# A helical minibinder for a bacterial anti-sigma factor antagonist

Target, the anti-sigma factor antagonist: MLDIRLGENGEVVLSGRLDAVQAAKVQGFLDGLAEPRVMDFKELEYISSAGLGVLLKTQKRIAANGALKLINVSKHIGDVFNYSGLDQIFDIELMDT

Starting binder, 66 residues: MKKKKKKLTKKERKKKKKILRFLKKRNKKSIKKFIKSKGEDDDEIFKQIAKNFKKVQPVYRELKNN

The predicted pose of the binder on its target:
Amino acid sequence: MLDIRLGENGEVVLSGRLDAVQAAKVQGFLDGLAEPRVMDFKELEYISSAGLGVLLKTQKRIAANGALKLINVSKHIGDVFNYSGLDQIFDIELMDT
Amino acid sequence: MKKKKKKLTKKERKKKKKILRFLKKRNKKSIKKFIKSKGEDDDEIFKQIAKNFKKVQPVYRELKNN
């Protein structure tokens, strides 16, 4: 199950699992935002390659205004992203531990 | 025997770390292509990045779970 909402400062807050089943919902939410800039991964437990596709499409859409910033990224997700080279596209900020 | 392989050997762990380093080098090429893309090839580039991402996840998981 996945929840997506705007936080008080305009950040996109994700909770749960961003898998292939949920990807269309997340893409639709992000496409409705003119310029998403910060996504909060604090409660995100999992992201599949389909979920990654959503982030990549969004990044391409907003590219003129800089990198999408991902905050509160878990060590696991951060390491997988780093080994996948995604730190070159996204501004990744790991969760405080 | 009720025991399955729970832990990777030291040799197996070293091999999987080498695989992750190799995948990272290859993935960087796909990412550079994505950054340079003007939009026409985005679907193919996204597919390659997703394929690379799928390869990293199980290898990383084995290292962290074993």

The target's site is mostly helical. Leu52, Leu56, Val80, Phe81, Tyr83, Leu86 and Ile89 supply nonpolar surface, accompanied by the charged Lys57 and Lys60 and a loop spanning Tyr46 to Ser48. The binder addresses it with two helices.

All structures and rankings here are computed predictions, not laboratory measurements. Each mutant is compared with the baseline, the best design so far. Mutated residues belong to the binder, and their contact partners to the target.

## V56F

Val56, in the binder's second helix, rests against the target's Val80 and Tyr83. The phenylalanine mutant ranks lower. The ring keeps both partners and adds Ser84, but binder residues Asn27 and Lys54 lose contacts, suggesting that the bulk disturbs the surrounding fit.

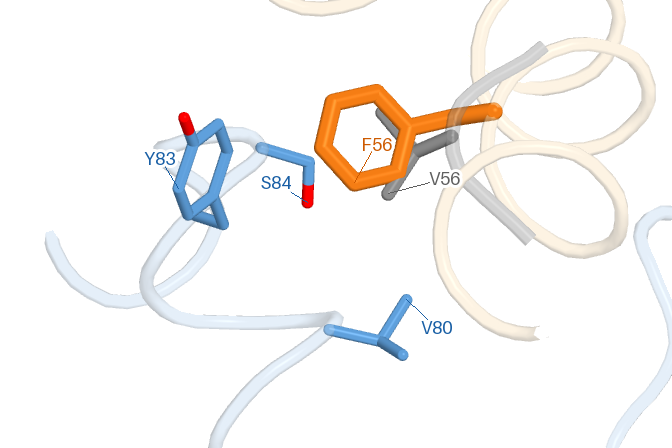
V56F beside Val80, Tyr83 and Ser84, with the old side chain gray, the new one orange and target residues blue. Each close-up shows one of several predicted models, with close polar atoms joined by dashes; some don't hold up in repeat predictions, and the text doesn't count them.

## Q57M

Gln57, next along the helix, grazes the target's Tyr46, Ile47 and Val80. Methionine here is expected to reduce affinity. It settles against Val80, while the binder's Val56 loses that contact. A polar side chain may better suit this spot beside the target's loop.

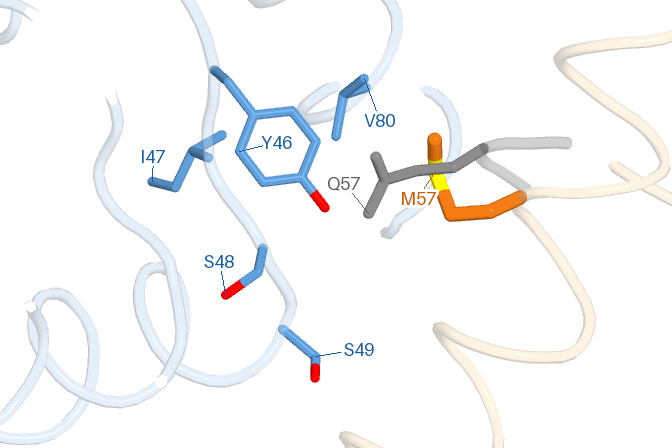
Q57M with target residues Tyr46 to Ser49 and Val80.

## L20Q/F53M/Q57G

Leu20, in the first helix, leans on Tyr83. Phe53 sits among Ser48, Ser49, Leu52, Val80, Phe81 and Leu86, while Gln57 makes only light contact. This mutant ranks below the baseline. Met53 retains just Leu52 and Leu86, and Gln20 and Gly57 merely brush Tyr83. Thinner nonpolar packing is a plausible cause, though no single mutation can be blamed.

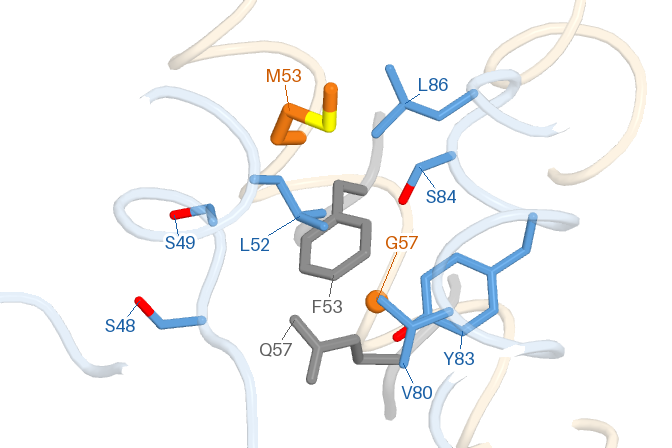
F53M and Q57G near the target's Ser49, Leu52, Val80, Tyr83 and Leu86.

## I35H

Ile35, in the first helix, scarcely reaches the target's Lys60. Histidine is expected to enhance affinity, and this mutant becomes the baseline. His35 hydrogen-bonds to the backbone of Gln88 and lies against Ile89, while the binder's Phe34 and Asp42 gain contacts. A ring offering both polar atoms and a flat face probably suits this mixed surface.

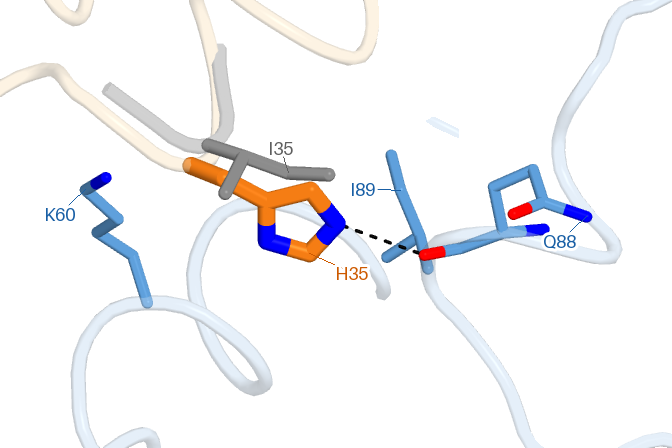
I35H with the target's Lys60, Gln88 and Ile89.

## L23A

Leu23, also in the first helix, skims Tyr83. The alanine mutant ranks about level and is not kept. Ala23 makes similarly faint contact, so the longer side chain seems to contribute little.

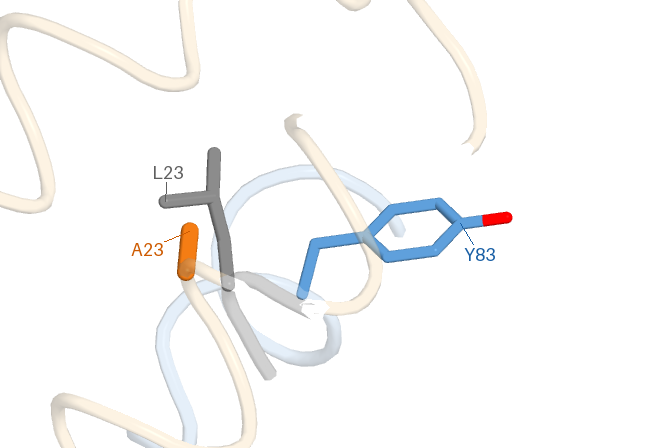
L23A beside the target's Tyr83.

## F34Q

Phe34 lies against the target's Leu56, Gln59, Lys60 and Ile89, and its backbone hydrogen-bonds to Lys60. Glutamine is expected to reduce affinity sharply. Gln34 holds no lasting contact, and the binder's His35 loses both Gln88 and Ile89. The aromatic ring appears to anchor this end of the first helix.

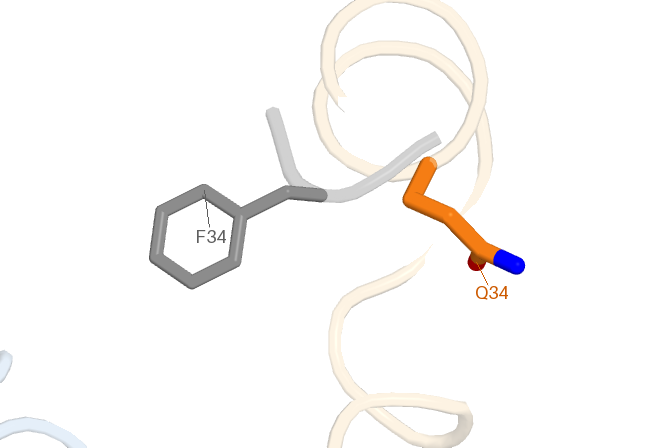
F34Q, with the old binder overlaid on the new pose and no target residue near enough to draw.

## L20F/L23Q/Q57L

Leu20 rests on Tyr83, Leu23 skims it, and Gln57 grazes Tyr46, Ile47 and Val80. The triple mutant ranks far lower. Phe20 still meets Tyr83, Gln23 disengages, and Leu57 lies against Val80, much as methionine does. These modest changes do not explain so large a drop.

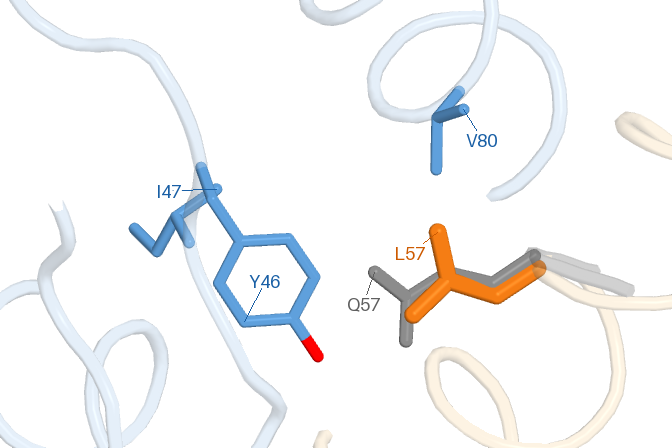
Q57L with the target's Tyr46, Ile47 and Val80.

## F46V

Phe46, in the second helix, covers the target's Leu56, Lys57 and Lys60. Valine leaves the ranking essentially unchanged, and the baseline stands. Val46 keeps Leu56 and Lys57 and trades Lys60 for Gly53, implying that a smaller nonpolar group suffices.

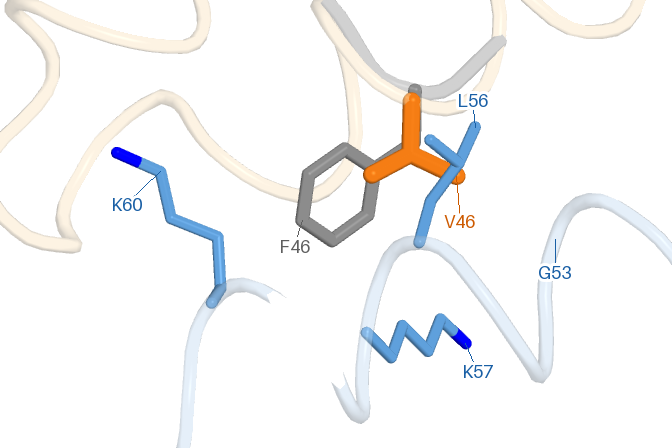
F46V against the target's Gly53, Leu56, Lys57 and Lys60.

## M1S/F46I/F53Y

Met1, at the binder's tip, has no persistent partner. Phe46 covers Leu56, Lys57 and Lys60, and Phe53 occupies the patch around Leu52, Val80 and Phe81. This mutant ranks higher, and all three mutations are carried forward.

Tyr53 preserves most of the ring's packing, exchanges Leu86 for Ile47 and hydrogen-bonds to the Ile47 backbone. Ile46 keeps Leu56 and Lys57, while Ser1 remains free. The target's Lys60 gains a salt bridge with the binder's Asp42 and a further hydrogen bond with its Ser37. These polar links could explain the gain, but the mutations' individual shares are unknown.

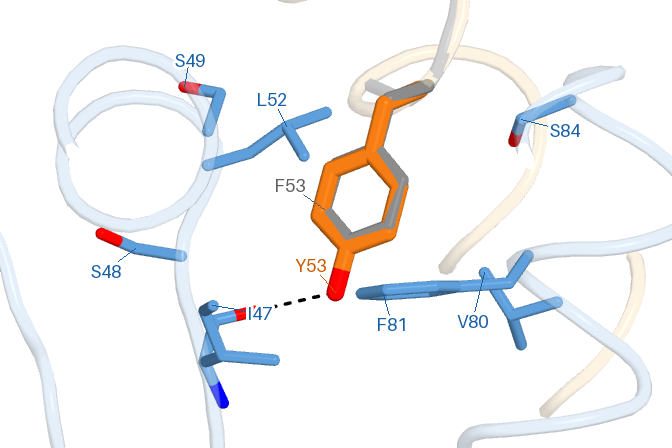
F53Y among target residues including Ile47, Leu52, Val80 and Phe81.

## K64T

Lys64, late in the second helix, has no stable partner in the baseline. With threonine, the design ranks much the same and is set aside. Thr64 only grazes His76, consistent with a peripheral position.

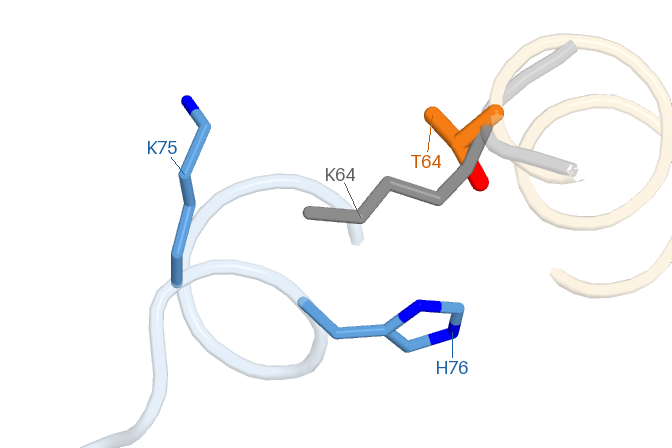
K64T near the target's Lys75 and His76.

## N27H/H35D/D42A

Asn27 hydrogen-bonds to the Tyr83 backbone and touches Ser84. His35 engages Gln88 and Ile89, and Asp42 pairs with Lys60. Together, the mutations are expected to reduce affinity. His27 disengages, Asp35 has only a backbone hydrogen bond to Lys60, and Ala42 touches that lysine without a charge to offer. The lost polar links probably matter, though their effects cannot be separated.

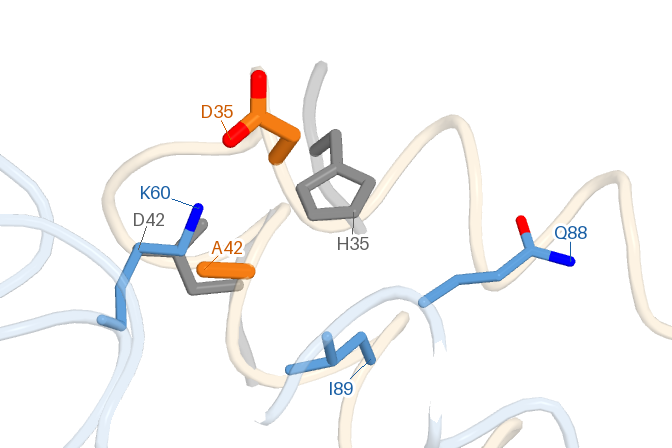
H35D and D42A with the target's Lys60, Gln88 and Ile89.

## L20I

Leu20 leans on Tyr83. Its isomer isoleucine ranks lower. Ile20 meets the same ring, so the contacts offer no explanation; branching nearer the backbone may fit the helix less well.

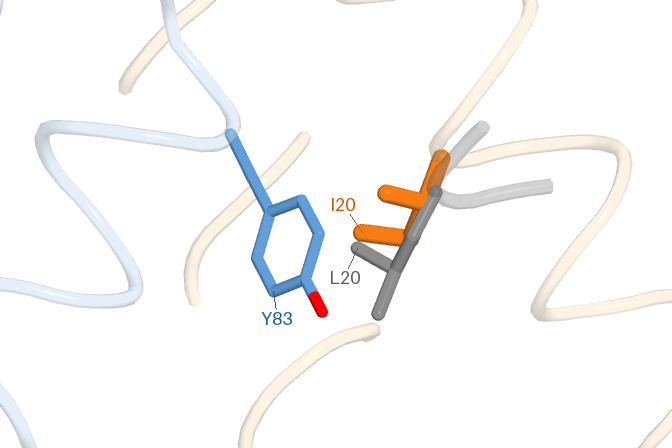
L20I against the target's Tyr83.

## K38D

Lys38, in the loop between the binder's helices, makes no sustained contact. Reversing its charge has little effect on the ranking, and lysine stays. Asp38 is equally detached, which likely explains the tolerance.

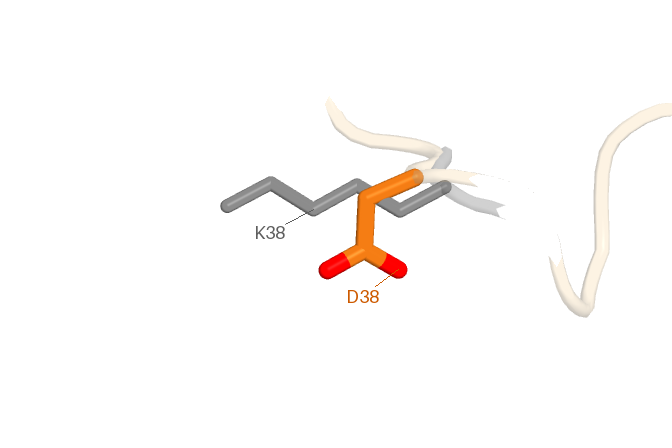
K38D, with no target residue close enough to appear.

## I31V

Ile31, in the first helix, nestles against Gly85, Gln88 and Ile89. The valine mutant ranks alongside the baseline without replacing it. Val31 keeps the same partners, so the extra carbon seems dispensable.

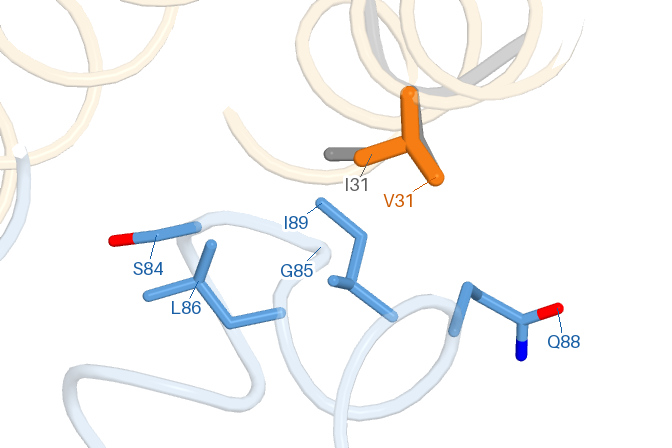
I31V beside target residues including Gly85, Gln88 and Ile89.

## L20F/F34M/Y53M

Leu20 meets Tyr83, Phe34 spans Leu56, Gln59, Lys60 and Ile89, and Tyr53 bonds to Ile47 from the patch around Leu52. A large loss of affinity is expected for this mutant. The binder changes position on the target. Phe20 stays with Tyr83, but Met34 loses Gln59 and Ile89, and Met53 gives up the hydrogen bond, Val80 and Phe81. Flexible chains may be poor substitutes for the two rings, although Phe20 could also contribute.

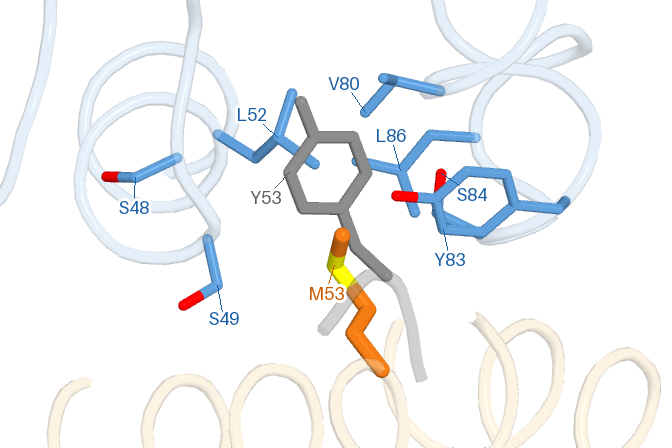
Y53M near the target's Ser49, Leu52, Val80 and Ser84.

## N27A

Asn27, in the first helix, bonds to the Tyr83 backbone and touches Ser84. Alanine leaves expected affinity roughly unchanged and is not adopted. Ala27 only brushes Ser84 and Gly85, suggesting that the hydrogen bond is expendable.

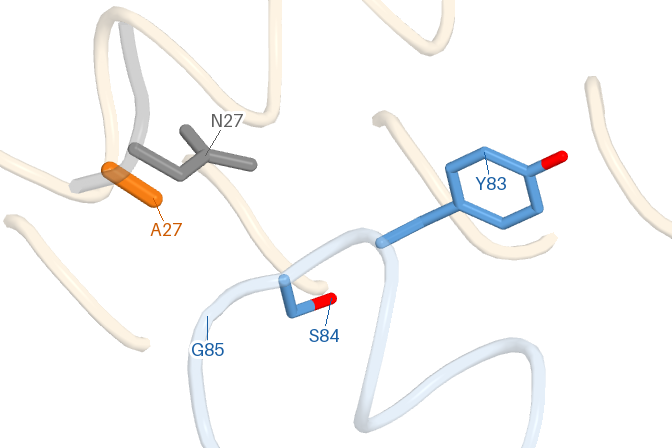
N27A with the target's Tyr83, Ser84 and Gly85.

## The resulting design

The best design carries M1S/I35H/F46I/F53Y. It ranks far higher than the start, and its interface is predicted with confidence.

Final binder: SKKKKKKLTKKERKKKKKILRFLKKRNKKSIKKFHKSKGEDDDEIIKQIAKNYKKVQPVYRELKNN

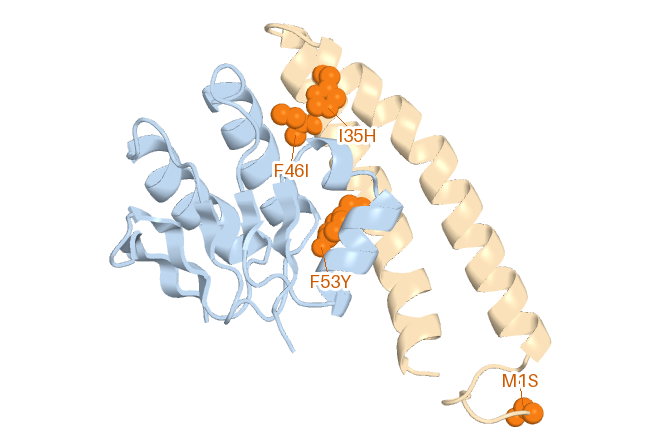
The final complex, with the target pale blue, the binder pale orange and the mutated side chains as orange spheres.

## What the target asks of a binder

The predictions favor two aromatic anchors on the binder: Phe34 against the target's Leu56, Lys60 and Ile89, and Tyr53 against its Leu52, Val80 and Phe81, with a hydrogen bond to the Ile47 backbone. The evidence for Tyr53 comes only from combined mutations. Polar support comes from His35 at the target's Gln88 backbone, Ser37 and Asp42 at its Lys60, and Gln57, which in the final model also bonds to its Ile47 backbone. The binder's Tyr60, never varied, covers the target's His76, Val80 and Tyr83 and hydrogen-bonds to Asp79.

Around the target's Tyr83, the models prefer leucine at binder position 20 and compact valine at 56. Modest nonpolar side chains suffice at 31 and 46, while 23, 27, 38 and 64 each tolerate the one substitution tested alone. The predictions argue against removing either aromatic anchor, adding bulk at 56, or making 57 nonpolar.